# Design review: an antibody Fv against Arabidopsis At4g08455

The starting design was an antibody Fv modeled against a mostly helical surface of the BTB/POZ domain-containing protein At4g08455 from Arabidopsis thaliana.

Target sequence: MRCISCREEYLPRNAGTCKECYVEAGETEEELKREIDDLKAKVAFLRLSSSLDHGTSSTSRSFTDVVLIASEDNAGSPPIPAHKSVLVSRSPVFKAMLENEMEESLSGTIKISDVSYDALRTFVYYLYTAEACLDEQMACDLLVMSEKYQVKHLKSYCERFLVTKLSPDNSLMTYAFAHQHNAKHVLDAALSQIVENMDKLTKREEYMELVEKDPRLIVEIYEAYLSKQVNTAAGGTSTSKTS

Starting design: VH: EVQLVESGAEVKKPGSSVKVSCKASGGTFSSYTISWVRQAPGQGLEWMGRIIPIFGTAKYAQKFQGRVTITADESTSTAYMELSSLRSEDTAVYYCARNPLFYYKHGFDYWGQGTTVTVSS VL: QSALTQPASVSGSLGQSVTISCTGTSSDVGGHNYVHWYQQHPGKAPNLMIYDVSRRSGVSNRFSGSKSGNTASLTISGLQAEDEADYYCSSYTDSSKWVFGGGTKLTVL

Modelled complex:
Amino acid sequence: MRCISCREEYLPRNAGTCKECYVEAGETEEELKREIDDLKAKVAFLRLSSSLDHGTSSTSRSFTDVVLIASEDNAGSPPIPAHKSVLVSRSPVFKAMLENEMEESLSGTIKISDVSYDALRTFVYYLYTAEACLDEQMACDLLVMSEKYQVKHLKSYCERFLVTKLSPDNSLMTYAFAHQHNAKHVLDAALSQIVENMDKLTKREEYMELVEKDPRLIVEIYEAYLSKQVNTAAGGTSTSKTS
Amino acid sequence: EVQLVESGAEVKKPGSSVKVSCKASGGTFSSYTISWVRQAPGQGLEWMGRIIPIFGTAKYAQKFQGRVTITADESTSTAYMELSSLRSEDTAVYYCARNPLFYYKHGFDYWGQGTTVTVSS
Amino acid sequence: QSALTQPASVSGSLGQSVTISCTGTSSDVGGHNYVHWYQQHPGKAPNLMIYDVSRRSGVSNRFSGSKSGNTASLTISGLQAEDEADYYCSSYTDSSKWVFGGGTKLTVL
């Protein structure tokens, strides 16, 4: 019986894996688990979620010195208290805003338009914790905010989520959205979906609407399609049969 | 939250035009579409058309082709619907409604409060 | 113009269940189309309850959607007085247009 890992012959005790490779995999797994635990401990130490705890931890150490307001939210949204030091450390845009004695630095109030209270609260929570609860719309909202405030870590997180939600049905609009908001990973993934479903998608009204918006985006789609066709033809003519 | 706020009620004469606005707030305007749906008194919902703001283009129901124009202004997060050559049958409440980026899978998740348009002599 | 057929009215007693049907064709319900459900109380805008077969966040688990063939169904269990409203289905058709059903008035007895 041959080990599927090292290909050495062995007596069958573990289906397809020899004892030595099984032990080595187990040791590697334990080492990785210890590394993960160490990293989790470091993250727990560095995470600032206790600064946002509103339960019984209302201590004299809150020390918030700025508020953020979702200025267009219809609920008359409550201000979100925050720390200038956290905002500055996570965002070059907040750093420029708060260090240069702009109105926001002096007033202690940052008004943010075109965002819901829930999106703004989630955005602020992410700056403290690197965690966010996403759905498709929240991911779009936070992606736009992360680009505006140059929070690259959040932008990447939102992009990975949106890629998992791609389908042929949404690929044309997602492509345009990603292009407008400089979301390269989403852009590339949407382009692949379009190319793979070209015959269906070119018949949709949204395709002609994309042509009207920006013909250069259509050129990019066709260049990617032609590149795939050339690579398929070149690979299909491979001469591996001589072996 | 996302909110859609429409312009106020209008009383119009036959043959005139009406333009209704729909200001979106609390969301990313470029990530969704805006549809216009009307409801005559005692009647059902009737889709009139939609605009995709990221494309800047509109599509209309056959019934309204030639009489309706839907536009959007991304800088103000506002959509507009203009209906021309008004008739008494156009008396209705006009709603704006949005779809998110994955629009036909998610339906119309947020609606304006409705704009009453009355067409009478 | 309504392309989807709903019953004009349905009724049920408090605590019972009712089902509202939405019938179309393979180009608007039966294919890969998604059917959505809205509740509308008098004088108010429609409110999305079900998108495809999924319940919108914050909607009671008494509401459920299903689809079989060319018919989508909204089922409301444990009827309460506040469920009395008009209910509409909608879909995005293969011709890239939205359509609504004619609406169903639910009466709670």

HC and LC mark the binder's heavy and light chains, and numbering runs sequentially along each chain, not by an antibody scheme. All structures and outcomes were computed, and none was checked by experiment.

The HC made most of the contacts. In CDR-H2, HC Ile52, Ile54 and Phe55 covered a hydrophobic patch formed by target Met173, Ala176, Phe177 and Leu210. Beside it, HC Arg50 and Lys59 formed salt bridges with target Glu209 and Glu205, respectively. CDR-H1 lay against target Cys140, Asp141 and His181, while CDR-L3 reached target Glu205 and Glu206.

## 1. HC p.Thr28Leu and HC p.Leu101Thr

These two replacements were modeled together and appeared to leave binding unaffected. In CDR-H1, HC Leu28 kept the backbone hydrogen bond to target Asp141 but lost the one made by the threonine hydroxyl, gaining nonpolar contact with target Cys140 and Val144. In CDR-H3, HC residue 101 shifted from target Cys140 to Glu136 and Gln137. HC Ser30 also lost its bond to target His181. Gains and losses may have canceled, and the starting design remained the parent sequence.

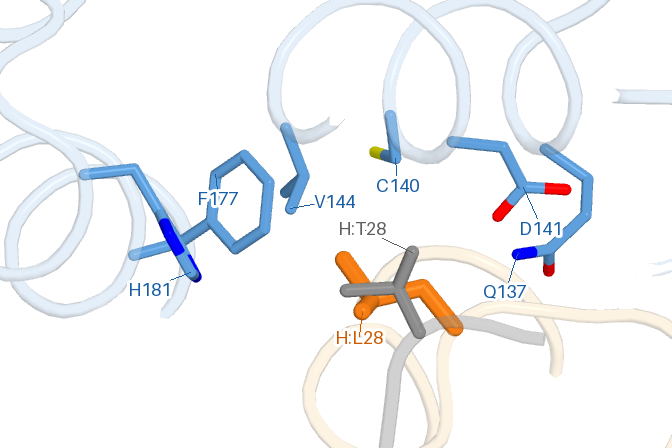
HC p.Thr28Leu is shown near target Cys140, Asp141, Val144 and Phe177, with the old side chain gray, the new one orange and target residues blue. The close-ups each come from a single predicted structure, whose polar contacts are dashed; the text goes by what most predictions agree on, which may be fewer bonds.

## 2. HC p.Gly27Ser

Introducing HC p.Gly27Ser gave steady predicted binding. This CDR-H1 glycine only grazed target Asp114 and Asp141, and serine merely added a glancing contact with target Gln137. New hydrogen bonds from framework HC Glu1 to target Ser116 and Asp118 brought no evident benefit, and the mutant was not kept.

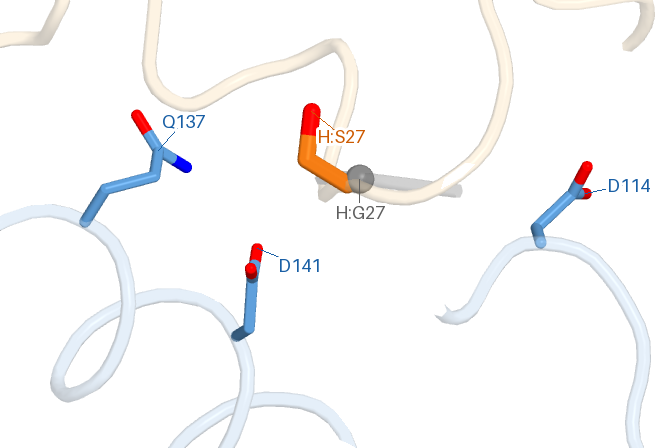
HC p.Gly27Ser is shown with target Asp114, Gln137 and Asp141.

## 3. HC p.Lys59Arg and LC p.Arg55Lys

When the binder carried these replacements, its predicted affinity rose. In CDR-H2, HC Lys59 had paired with target Glu205, whereas arginine bridged Glu205 and Glu212 and lay against Glu209. Its broad guanidinium group plausibly suited this row of acidic side chains along one helix face. LC residue 55, in CDR-L2, made no lasting target contact in either form, but the two effects were not separated. This mutant became the parent sequence.

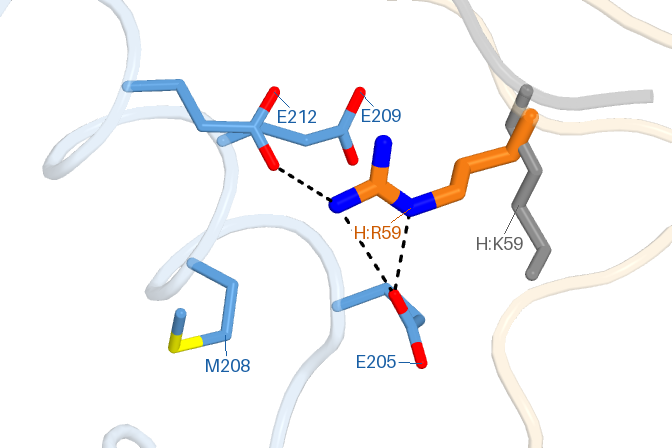
HC p.Lys59Arg is shown with target Glu205, Glu209 and Glu212.

## 4. HC p.Phe55Leu, HC p.Leu101Asp and LC p.Tyr92Ala

This triple mutant was predicted to perform on par with the parent sequence. The smaller HC Leu55 stayed on the hydrophobic patch but no longer reached target Ala176 or Glu206. HC Asp101 gave up leucine's contacts with target Met173 and Phe177 and put a negative charge near target Glu136. In CDR-L3, LC Ala92 lost tyrosine's hydrogen bond to target Glu206. The contacts did not explain why these losses were tolerated, and none of the replacements was retained.

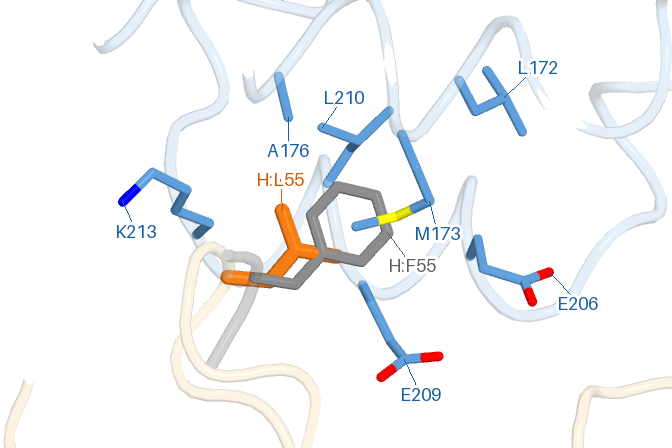
HC p.Phe55Leu is shown with target Met173, Ala176, Glu206, Glu209, Leu210 and Lys213.

## 5. HC p.Arg59Lys, LC p.His36Ser and LC p.Lys55Arg

The computed verdict on this combination was beneficial. HC Lys59 returned to pairing with target Glu205 alone, and neither LC position held a stable target contact before or after. CDR-H3, however, engaged further: HC Leu101 reached target Thr174, HC Tyr103 hydrogen-bonded to target Glu136, and HC Tyr104 bonded to the backbone of target Asp169.

Two of the replacements undid mutant 3, leaving LC p.His36Ser in CDR-L1 as the only difference from the starting design. That pointed to an indirect benefit from serine, perhaps because a smaller side chain let CDR-H3 settle differently. This mutant became the parent sequence.

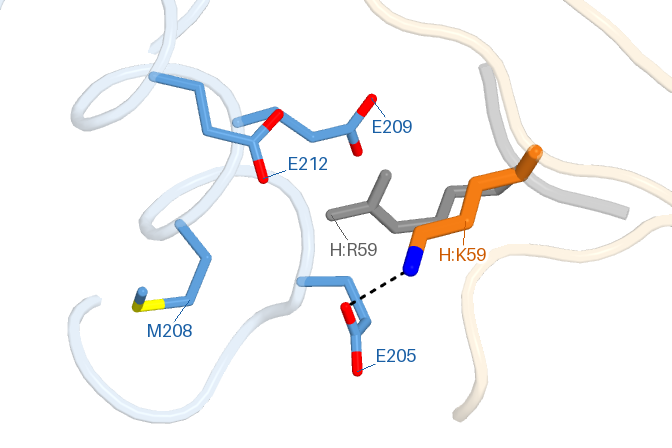
HC p.Arg59Lys is shown with target Glu205, Glu209 and Glu212.

## 6. LC p.Arg55Lys and LC p.Asp94Ser

With this pair in the binder, predicted binding worsened. Neither position engaged the target consistently in either form, so the contacts offered no explanation. LC Lys55 had been compatible with a gain in mutant 3, which cast more suspicion on the loss of LC Asp94 from CDR-L3, though that change was not isolated. The parent sequence stood.

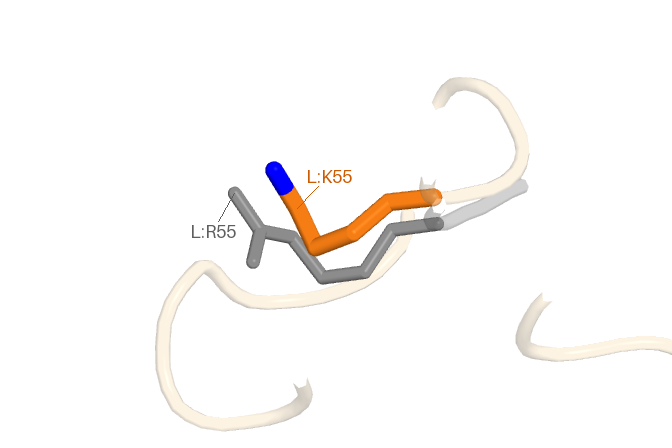
LC p.Arg55Lys is shown, with no target residue close enough to draw.

## 7. LC p.Asp52Glu, LC p.Val53Gly and LC p.Arg55Lys

Modeled together, these CDR-L2 replacements appeared to leave binding unchanged. Two preserved charge and the other removed a small hydrophobic side chain. None of the old or new residues made a persistent target contact, which probably accounted for the tolerance. The mutant was set aside.

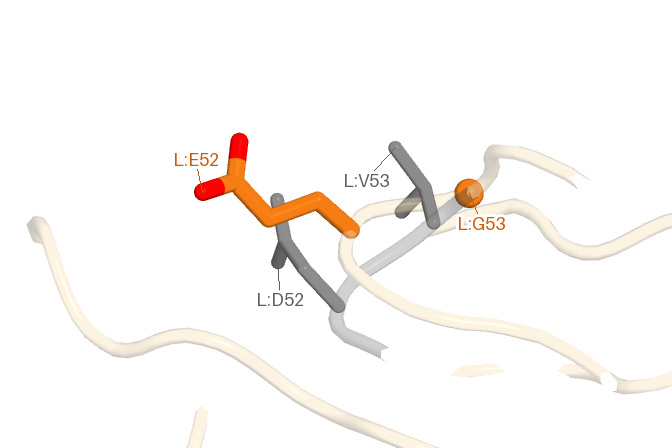
LC p.Asp52Glu and LC p.Val53Gly are shown, with no target residue within drawing range.

## 8. HC p.Phe55Leu and HC p.Asn99Ser

Introducing this pair left predicted binding steady. HC Leu55 held on to target Met173 and Leu210 but lost the ring's contacts with Ala176, Glu206 and Glu209. HC residue 99, in CDR-H3, had no regular target partner either way, while neighboring HC Arg98 lost its hydrogen bond to target Gln137. As in mutant 4, leucine may have preserved enough of the hydrophobic contact. The parent sequence was retained.

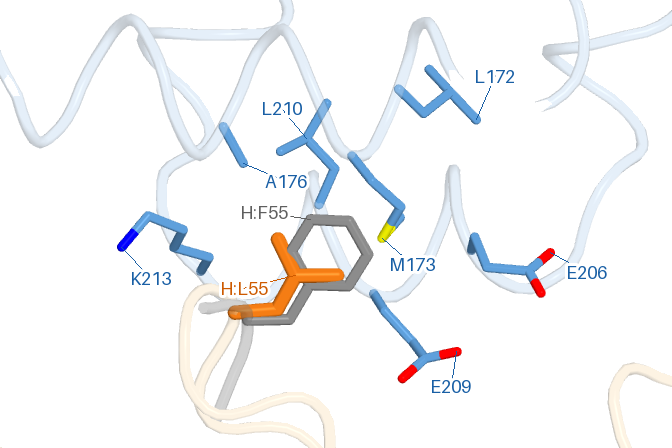
HC p.Phe55Leu is shown among target Met173, Ala176, Glu206, Glu209 and Leu210.

## 9. HC p.Lys59Arg and HC p.Leu101Ile

When the binder carried these replacements, its expected affinity held steady. HC Arg59 again added a salt bridge to target Glu212, while HC Ile101 kept leucine's contacts with target Met173 and Phe177 but missed Thr174. Hydrogen bonds from HC Glu74 to target Gln180 and from LC Tyr34 to target Asp169 also disappeared. These losses may have offset the wider charge pairing, and the mutant was not kept.

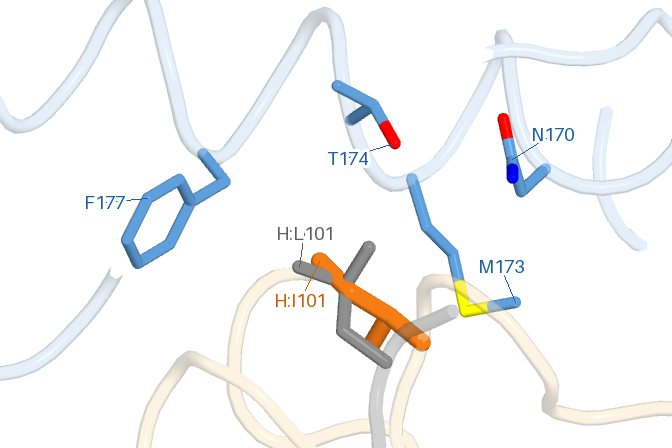
HC p.Leu101Ile is shown with target Asn170, Met173, Thr174 and Phe177.

## 10. HC p.Lys59Arg and LC p.Lys97Arg

This double mutant was predicted to perform better than the parent sequence. HC Arg59 extended lysine's pairing with target Glu205 to Glu212 and rested on Glu209, and HC Phe55 gained contact with target Lys213. In CDR-L3, LC Arg97 just brushed target Glu205, where lysine had made no stable contact. A better fit to the acidic helix was a plausible cause, although neither replacement could be credited alone. Both entered the parent sequence.

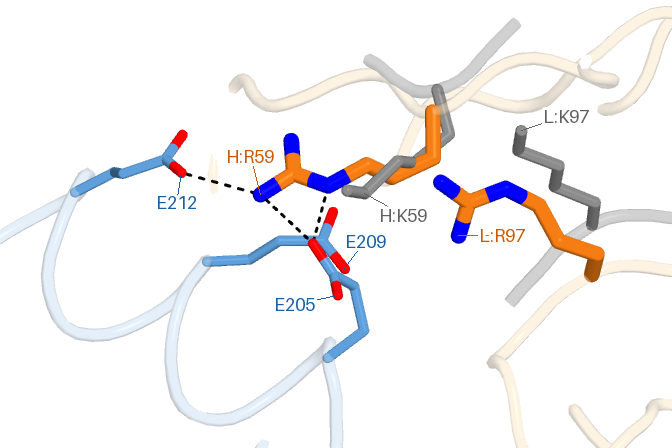
HC p.Lys59Arg and LC p.Lys97Arg are shown with target Glu205, Glu209 and Glu212.

## 11. HC p.Leu101Ile, LC p.Arg55Lys and LC p.Arg97Lys

This combination was computed to be inconsequential. HC Ile101 again lost target Thr174, LC Lys97 gave up the faint contact with target Glu205, and LC residue 55 stayed off the interface. HC Tyr104 traded its contacts with target Glu206 for packing against Asp169, to which LC Tyr34 no longer bonded. The result suggested that LC Arg97 was not essential, but the parent sequence remained unchanged.

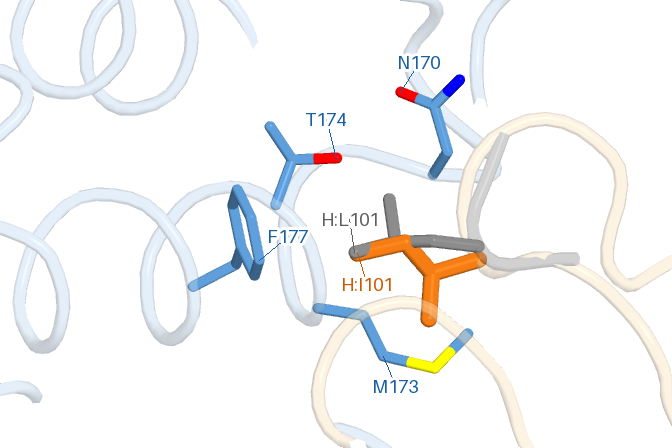
HC p.Leu101Ile is shown beside target Asn170, Met173, Thr174 and Phe177.

## 12. HC p.Tyr32Gln

With HC p.Tyr32Gln in the binder, predicted binding was steady. This CDR-H1 tyrosine had only skimmed target Gln137 and Met173, and glutamine held neither. HC Thr33 and Ile54 gained contact with target Met173, while HC Ser31 lost its hydrogen bond to target Gln137. The ring seemed dispensable, but the replacement was not carried forward.

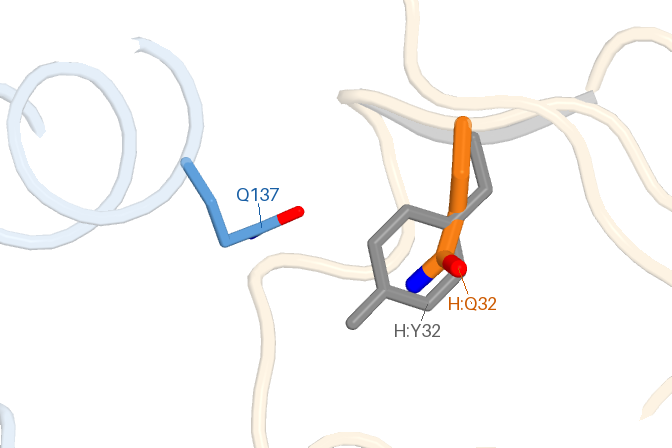
HC p.Tyr32Gln is shown with target Gln137.

## 13. HC p.Ser31Leu

HC p.Ser31Leu was modeled alone and appeared to impair binding. Leucine kept serine's contacts with target Cys140 and Phe177 but could not hydrogen-bond to Gln137. Elsewhere, HC Ser30 lost its bond to target His181, and HC Phe102 lost its backbone bond to target Asn170 and its contact with Thr174. The Gln137 and His181 bonds had each been lost without penalty in mutants 12 and 1, so the added bulk may have mattered more by disturbing CDR-H3. The parent sequence kept serine.

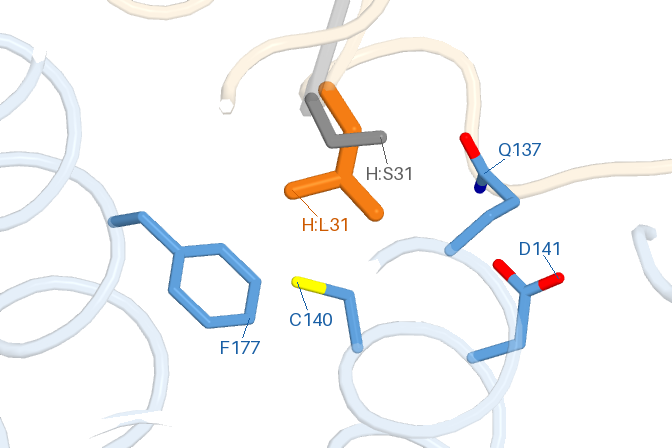
HC p.Ser31Leu is shown with target Gln137, Cys140, Asp141 and Phe177.

## 14. HC p.Asn99Ser, HC p.Leu101Ile and LC p.Arg55Lys

Introducing these replacements left predicted binding about the same. HC residue 99 and LC residue 55 still lacked regular target partners, and HC Ile101 retained target Met173 and Phe177 without reaching Thr174. HC Thr33 gained contact with target Met173, perhaps balancing the lost bond from HC Arg98 to target Gln137. The mutant was not adopted.

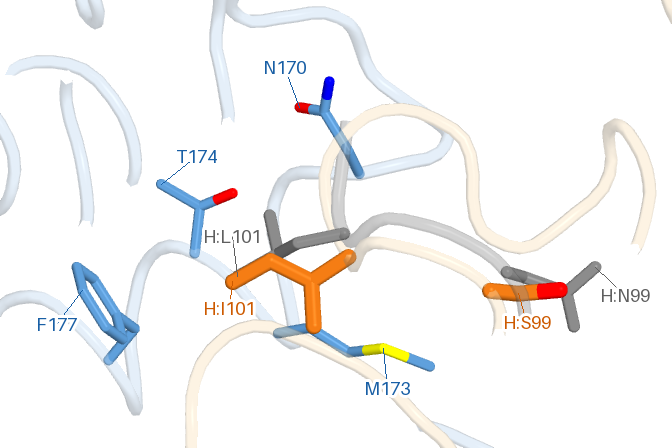
HC p.Leu101Ile and HC p.Asn99Ser are shown with target Asn170, Met173, Thr174 and Phe177.

## The final design and what the target favored

Mutant 10 was the best design, with a confidently modeled interface and far better predicted binding than the start. It carried HC p.Lys59Arg, LC p.His36Ser and LC p.Lys97Arg.

Final design: VH: EVQLVESGAEVKKPGSSVKVSCKASGGTFSSYTISWVRQAPGQGLEWMGRIIPIFGTARYAQKFQGRVTITADESTSTAYMELSSLRSEDTAVYYCARNPLFYYKHGFDYWGQGTTVTVSS VL: QSALTQPASVSGSLGQSVTISCTGTSSDVGGHNYVSWYQQHPGKAPNLMIYDVSRRSGVSNRFSGSKSGNTASLTISGLQAEDEADYYCSSYTDSSRWVFGGGTKLTVL

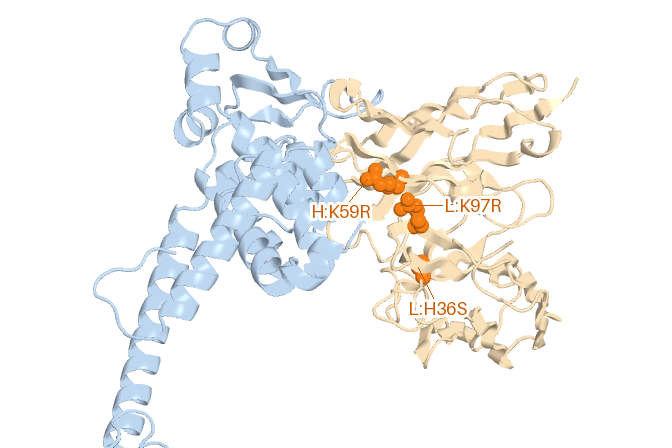
The whole final complex is shown with the target pale blue, the binder pale orange and side chains that differ from the start as orange spheres.

The predictions favored a hydrophobic center with charged and polar edges. HC Ile52, Ile54, Phe55 and Leu101 covered the patch around target Met173 and Phe177, although HC position 55 tolerated leucine and HC position 101 accepted even polar residues in combination mutants. Basic side chains at HC positions 50 and 59 matched target Glu205, Glu209 and Glu212. Arginine at HC position 59 reached further than lysine, but did not always accompany a gain.

In CDR-H3, the aromatic HC Phe102, Tyr103 and Tyr104 spread across target Glu136, Asn170 and Glu206, and HC Lys105 paired with target Asp169. Hydroxyl-bearing residues at HC positions 28, 30, 31 and 57 and LC positions 34, 92 and 96 supplied hydrogen bonds. Many of these positions were never varied, so their preferences were inferred from contacts alone.

The predictions also favored small serines at HC position 31 and, away from direct contact, LC position 36, while CDR-L2 changes showed no clear benefit of their own. They argued against a bulky hydrophobic residue at HC position 31 and, less certainly, against removing LC Asp94.